Biochemist: Let's begin with the two sequences. The target is NADH dehydrogenase [ubiquinone] 1 alpha subcomplex assembly factor 3 from Sordariomycetidae, possibly just one domain of it, and the binder is a nanobody.
Target: MDGSGVLLVGGEAFSWRPWGDRKSMVNPKGQWEVDTSAFNLLGLVWPRPDLLILGLGPEIRPLSPDTKRHITSLGMRVEVLDTRNAASQFNMLATERGVNDVAAALIPAGWKNE
Starting binder: EVQLVESGGGLVQPGGSLRLSCAASGFTFEDYLMSWVRQAPGKGLEWVSYIFLGDVLINYADSVKGRFTISRDNSKNTLYLQMNSLRAEDTASYYCARLEGGGSLGGVWGQGTLVTVSS

This is the structural model for those sequences.
Amino acid sequence: MDGSGVLLVGGEAFSWRPWGDRKSMVNPKGQWEVDTSAFNLLGLVWPRPDLLILGLGPEIRPLSPDTKRHITSLGMRVEVLDTRNAASQFNMLATERGVNDVAAALIPAGWKNE
Amino acid sequence: EVQLVESGGGLVQPGGSLRLSCAASGFTFEDYLMSWVRQAPGKGLEWVSYIFLGDVLINYADSVKGRFTISRDNSKNTLYLQMNSLRAEDTASYYCARLEGGGSLGGVWGQGTLVTVSS
Repeated sequence: MDGSGVLLVGGEAFSWRPWGDRKSMVNPKGQWEVDTSAFNLLGLVWPRPDLLILGLGPEIRPLSPDTKRHITSLGMRVEVLDTRNAASQFNMLATERGVNDVAAALIPAGWKNE
Repeated sequence: EVQLVESGGGLVQPGGSLRLSCAASGFTFEDYLMSWVRQAPGKGLEWVSYIFLGDVLINYADSVKGRFTISRDNSKNTLYLQMNSLRAEDTASYYCARLEGGGSLGGVWGQGTLVTVSS
């Protein structure tokens, strides 16, 4: 329950705690449902990345339609992976395209839903 | 209580090497991005490096790439910075930081350890 995720954008790292005080970020359909306020900083950055890579713990689950719709409304494509694979994908893409073209939002790899 | 205690600083000649350590306590060390930040005498703070998710997510400031290596040992709650090919401009107090809030310079800080690179 303790710990902090990270938001990686523009070559900077920010603390990211999308769970807030909740014990689960999974909806009744088993999908990741992340509050829209968790993405507020990404709506403010310039230049805007065209891809957001989400790493949401050790479990692979689809992203809820509402969460996906919100992210795409900010002008980004989204890929959801487990945290370790998301970090590896970000490293590769940031190296290939530059840190301004891709962002990552990662929670700790050991984070658990209740 | 969160504590970060840096050690390993000292006087070294240009081209030399030094290894800094940071002992962490009071929090779940492996669940946080950890970083090194430095402050040269009379200058502002400069981010040096960060590490997250074991060794999967590592980055360095351009000024130290290829010369410095960050690492961590989660079983010992310890962060390291291996500094090679040291230069006079690396002279600074080096701080261990746990990321909190915004930016690479944000965080909870230790008291620092002084590195002096001088002929």
Binder residues are numbered sequentially along that chain. Where does it sit?

Structural biologist: CDR1 lies by the target's first residues: D31 pairs backbone to backbone with S4 and rests on P108, while Y32 covers D2, G3 and S4. CDR2 is greasy: F52 meets V6, L53 meets T83 on a helix, and L57 meets L8 and A87. CDR3 runs along the target's strand from E12 to S15. All of this, structures and outcomes alike, is what a structure prediction model expects, and real binding may differ.

Biochemist: First step: V56L plus G102I. V56 rests on the target's A87 and its backbone hydrogen-bonds to N91; G102 only grazes F14. Is predicted binding worse or better with the pair?

Structural biologist: Worse, so the parent stays. The model finds no placement it trusts for either new residue. Both add greasy bulk, which may crowd the site, but the pair can't tell us which one hurts.

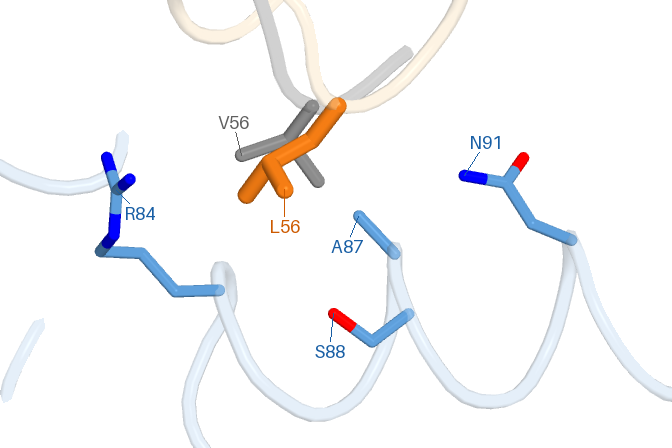
Close-up of V56L, old side chain gray and new one orange, with target residues R84, A87, S88 and N91 in blue. These views use one predicted model apiece and draw its polar contacts as dashes; a bond that most other predictions lack is treated as absent in the text.

Biochemist: Next, G101S plus G103A. G101 pairs backbone to backbone with the target's S15, and G103 lightly touches E12, A13 and F14. Should the two go into the affinity-maturation round?

Structural biologist: No; together they are predicted to undermine binding. Neither new residue gets a reliable position. Glycine is the smallest and most flexible residue, so replacing two may disturb the loop, though the blame can't be divided.

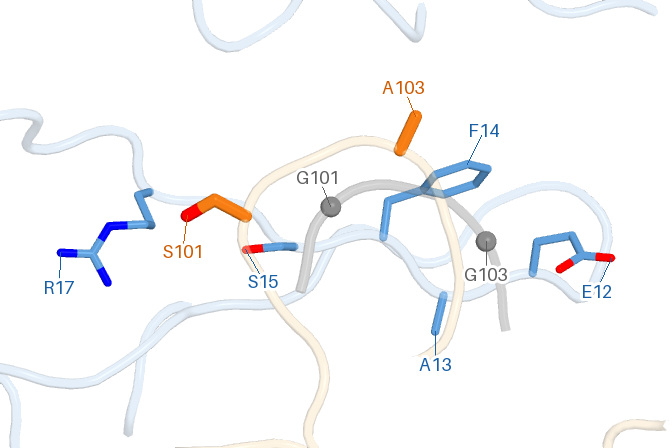
G101S and G103A laid onto the earlier design's pose, near target residues E12, A13, F14, S15 and R17.

Biochemist: Then Y32S, on the same parent. Y32 hydrogen-bonds to the target's D2 and lies against D2, G3 and S4. Is the binder improved, by the model's reckoning?

Structural biologist: It appears not; predicted binding worsens. S32 has no dependable pose. Serine keeps a hydroxyl but loses the aromatic ring, which probably supplied most of the contact.

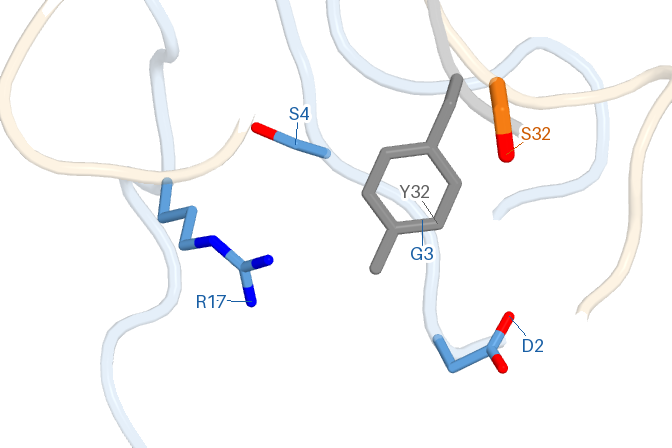
Close-up of Y32S with target residues D2, G3, S4 and R17.

Biochemist: Now L53Y plus V56K. L53 sits against the target's T83; V56 has the A87 and N91 contacts we've covered. If these were the only differences from the parent, would expected binding remain the same?

Structural biologist: No, it would decrease. The model can't place either side chain with confidence. Lysine brings a charge to a spot where valine met an alanine, a likely poor trade, but L53Y may share the fault.

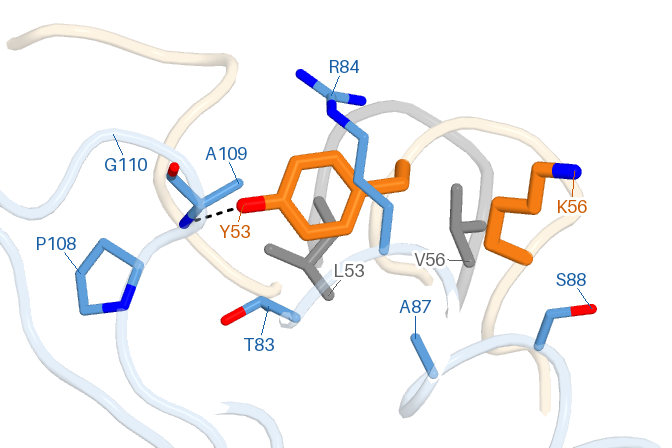
Close-up of L53Y and V56K with target residues T83, R84, A87, S88, P108, A109 and G110.

Biochemist: F27M is next. F27 makes only slight contact with the target's D2. Is predicted binding worse or better?

Structural biologist: Worse, and the parent holds. M27 has no trustworthy placement. So slight a contact doesn't explain the result.

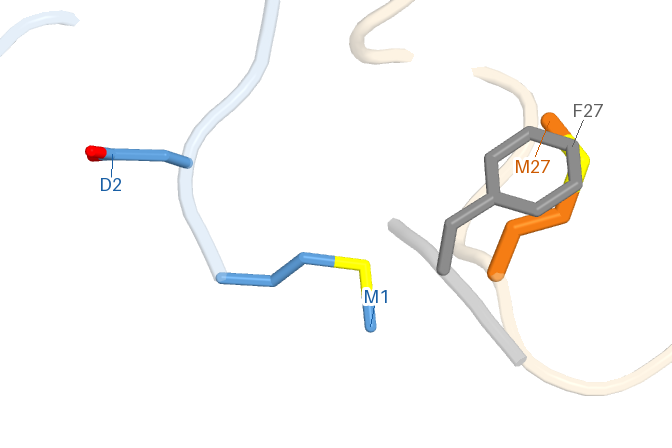
Close-up of F27M with target residues M1 and D2.

Biochemist: Back to position 53, alone this time: L53F. The leucine still rests on the target's T83. Should it go into the affinity-maturation round?

Structural biologist: No; the model expects weaker binding. F53's position is uncertain. The aromatic ring is larger than leucine's side chain and may not fit here.

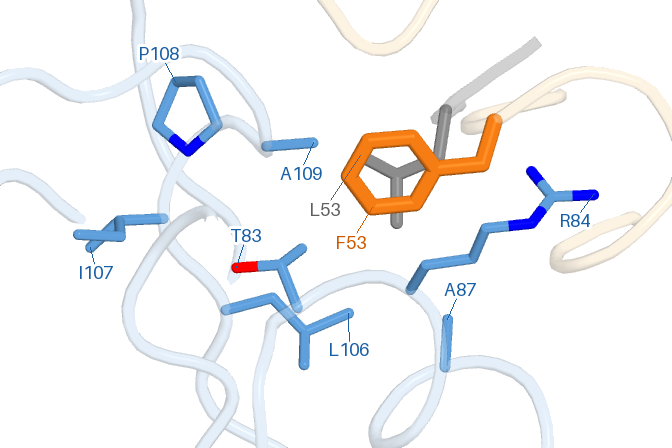
Close-up of L53F with target residues T83, R84, A87, L106, I107, P108 and A109.

Biochemist: D31N plus G103A. D31 pairs with the target's S4 through its backbone and touches P108; G103 brushes E12, A13 and F14. Is the binder improved, as modelled?

Structural biologist: It appears so, and by a large margin, so both changes enter the parent. N31 keeps the S4 and P108 contacts, and its side chain now hydrogen-bonds to D2's backbone. A103 still makes only light contact, with A13 and F14. Elsewhere, T28 gains D2, and F52 and L53 gain P108, while L99 loses A13 and S104 loses one of its hydrogen bonds to E12. Removing a negative charge beside the acidic D2 plausibly helps, but G103A came along too.

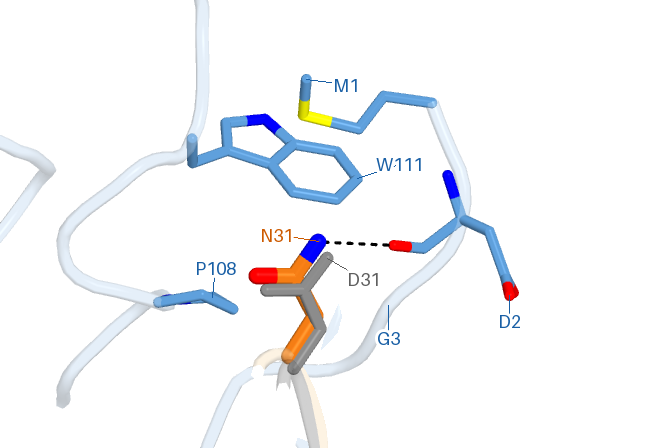
Close-up of D31N with target residues M1, D2, G3, P108 and W111.

Biochemist: On that new parent, G101S by itself. G101 has its backbone pairing with the target's S15. If this were the only difference, would computed binding remain the same?

Structural biologist: No, it would decrease. S101 merely grazes S15, and the backbone pairing is gone. That lost hydrogen bonding is the likely cost.

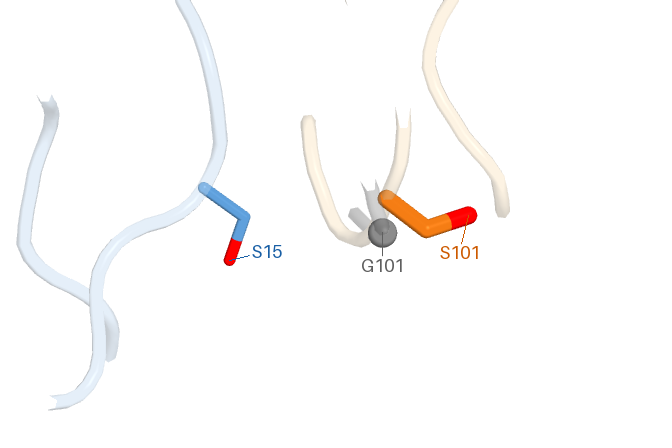
Close-up of G101S with target residue S15.

Biochemist: Y32K, then. In this parent Y32 touches the target's D2, G3 and S4, and its side chain hydrogen-bonds to D2 and to G3's backbone. Is predicted binding worse or better?

Structural biologist: Far worse. K32 can't be placed reliably. A positive charge might seem to suit acidic D2, but lysine, like serine before it, lacks the aromatic ring, and that may matter more.

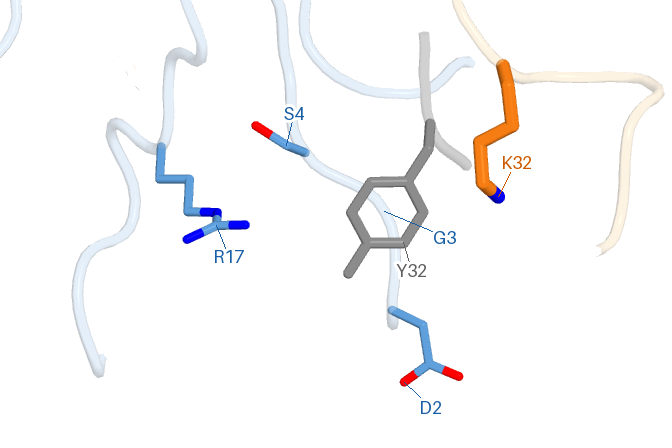
Close-up of Y32K with target residues D2, G3, S4 and R17.

Biochemist: N31R plus Y50V. N31 holds the target's D2 and S4 and touches P108; Y50 lies against A13. Should the pair go into the affinity-maturation round?

Structural biologist: No; it is predicted to undermine binding badly. Both new residues lack a confident position. Arginine is much bulkier than asparagine, and valine is smaller than tyrosine, so either could be responsible.

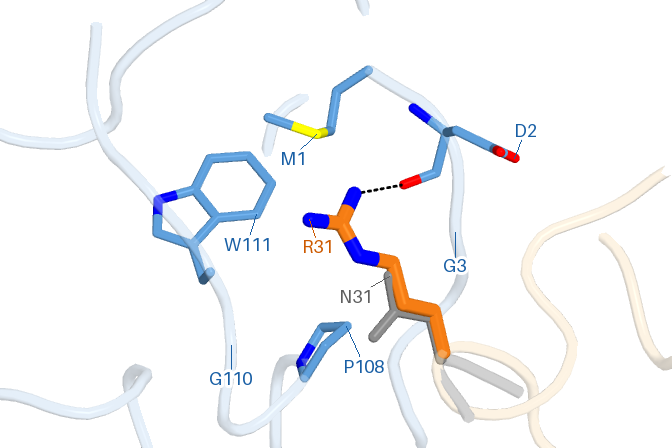
Close-up of N31R with target residues M1, D2, G3, P108, G110 and W111.

Biochemist: G102I returns, now without V56L. G102 only skims the target's F14. Does the model see an improved binder?

Structural biologist: It appears so, and I102 joins the parent. It now sits against E12 and F14. A103 gains A13 and a backbone hydrogen bond to E12, G101 gains a second one to S15, and L99 gives up F14. Glycine has no side chain to offer, so the added greasy surface probably helps.

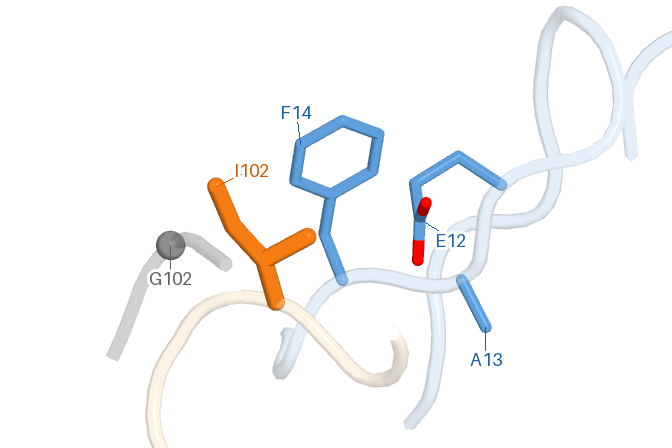
G102I, with the old binder laid onto the new pose, near target residues E12, A13 and F14.

Biochemist: G101S again, now beside I102. G101 makes two backbone hydrogen bonds to the target's S15. If this were the only difference from the parent, would expected binding remain the same?

Structural biologist: No, it would increase, so S101 is carried forward. It rests on F14, while E100 takes up hydrogen bonding with S15. I102 pairs with A13 through its backbone but leaves F14; L99 loses S15, and A103 loses its E12 hydrogen bond. The same change looked harmful beside G102, so its value seems to depend on its neighbor, perhaps because E100 now covers the lost S15 bonds.

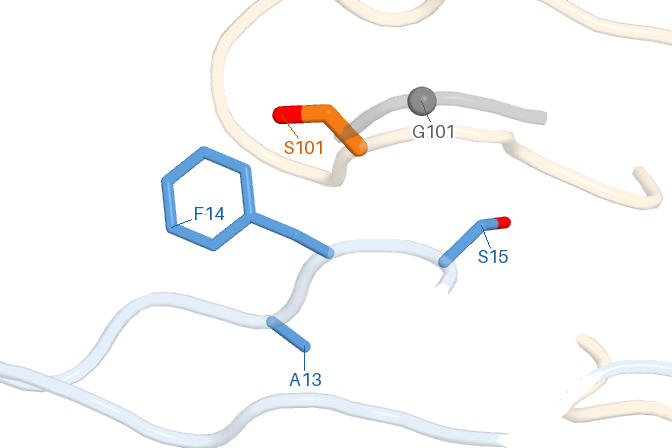
Close-up of G101S with target residues A13, F14 and S15.

Biochemist: Could that position take something greasier? S101L: the serine rests on the target's F14. Is predicted binding worse or better?

Structural biologist: Far worse. L101 has no pose the model trusts. Leucine is bulkier than serine and may not fit, even next to a phenylalanine.

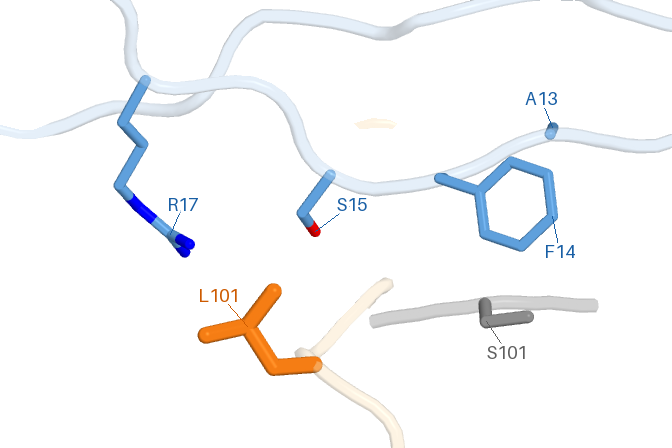
S101L laid onto the earlier design's pose, near target residues A13, F14, S15 and R17.

Biochemist: A103Y. A103 just brushes the target's E12. Should it go into the affinity-maturation round?

Structural biologist: No; the predicted loss is large. Y103 does lie more fully against E12, but I102 loses its packing on A13. The bigger side chain may push its neighbor out of place.

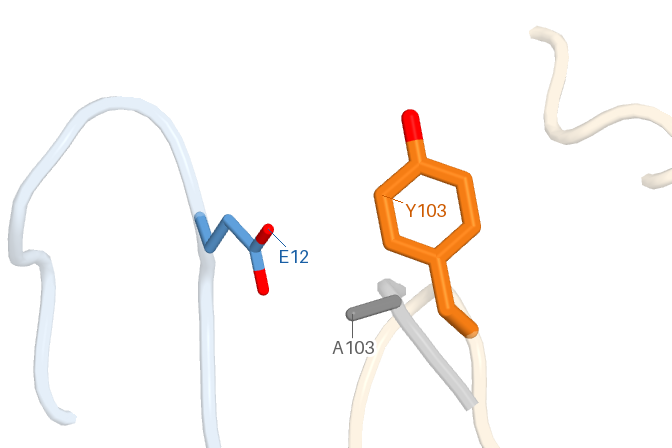
Close-up of A103Y with target residue E12.

Biochemist: F52N plus L57T. F52 covers the target's V6 and P108; L57 covers L8, A87 and L106. Is the binder improved, on the model's account?

Structural biologist: It appears not; predicted binding worsens greatly. Neither replacement is placed with confidence. Both swap greasy side chains for smaller, polar ones on a greasy patch, a likely cause, though their shares can't be separated.

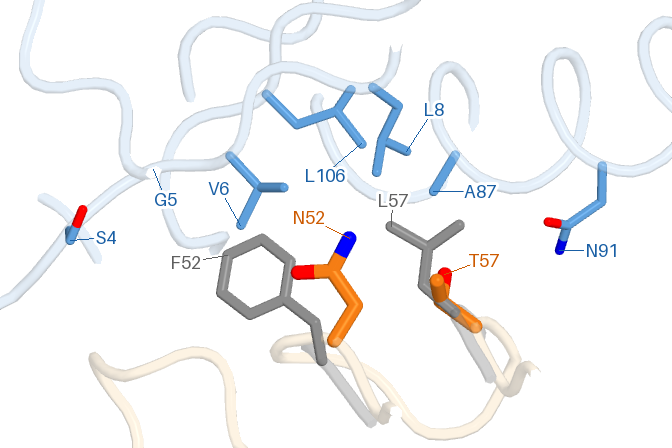
F52N and L57T laid onto the earlier design's pose, near target residues S4, G5, V6, L8, A87, N91 and L106.

Biochemist: L33Y. The leucine sits against the target's V6. If this were the only difference from the parent, would modelled binding remain the same?

Structural biologist: No, it would decrease sharply. Yet Y33 keeps V6, adds A13 and F14, and hydrogen-bonds to A13's backbone. V56 gains S88, and L53 loses P108. These contacts don't explain so large a drop.

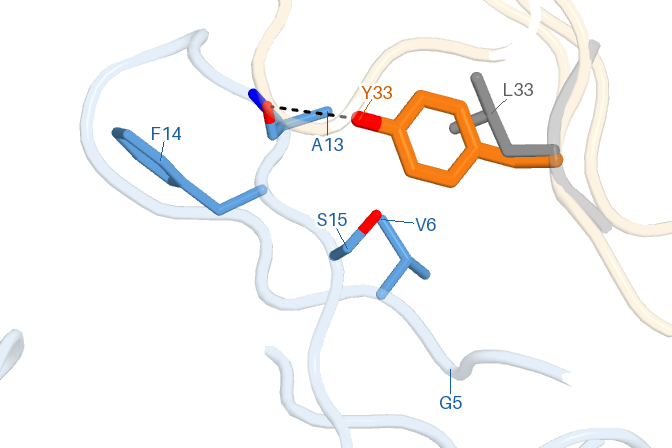
Close-up of L33Y with target residues G5, V6, A13, F14 and S15.

Biochemist: So which design stands as the overall best?

Structural biologist: The parent carrying D31N, G101S, G102I and G103A, predicted to be far better than the start. Its E100 also forms a salt bridge with the target's R17.
Final binder: EVQLVESGGGLVQPGGSLRLSCAASGFTFENYLMSWVRQAPGKGLEWVSYIFLGDVLINYADSVKGRFTISRDNSKNTLYLQMNSLRAEDTASYYCARLESIASLGGVWGQGTLVTVSS

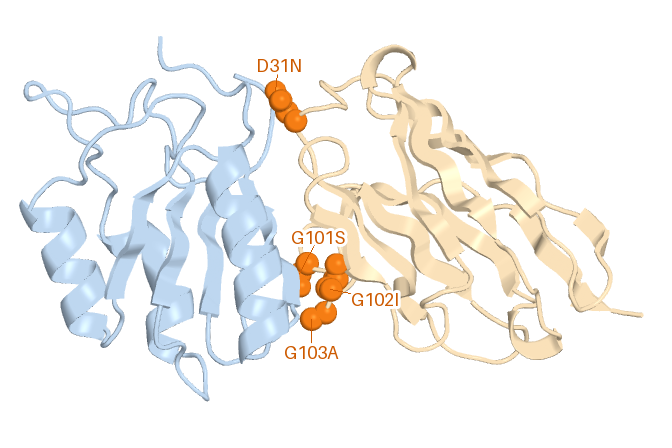
The whole final complex, target pale blue and binder pale orange, with side chains that differ from the start shown as orange spheres.

Biochemist: What does this target want from a binder, then?

Structural biologist: By the target's D2, the predictions favor an aromatic Y32, since serine and lysine both fail there. They also favor a small, neutral N31 over aspartate, though that change arrived with G103A, and arginine was tried only alongside Y50V.

Against V6, L8, A87 and P108, they favor greasy side chains at 33, 52 and 57. Polar replacements at 52 and 57 were tested only together. Leucine looks best at 53, where phenylalanine fails alone and tyrosine fails in a pair. V56 is best left as it is, though its changes were never tested alone.

Along E12 to S15, they favor isoleucine at 102, then serine at 101, with E100 bonding to S15 and R17. At 103, keep alanine small.

Biochemist: And what should a designer avoid?

Structural biologist: Bulk at 101 and 103, polar groups on the greasy patch, and counting contacts as proof: L33Y gains several and is still predicted to bind far worse. Retest a change when its neighbor changes, as G101S shows. Whether any of these designs truly binds remains unknown.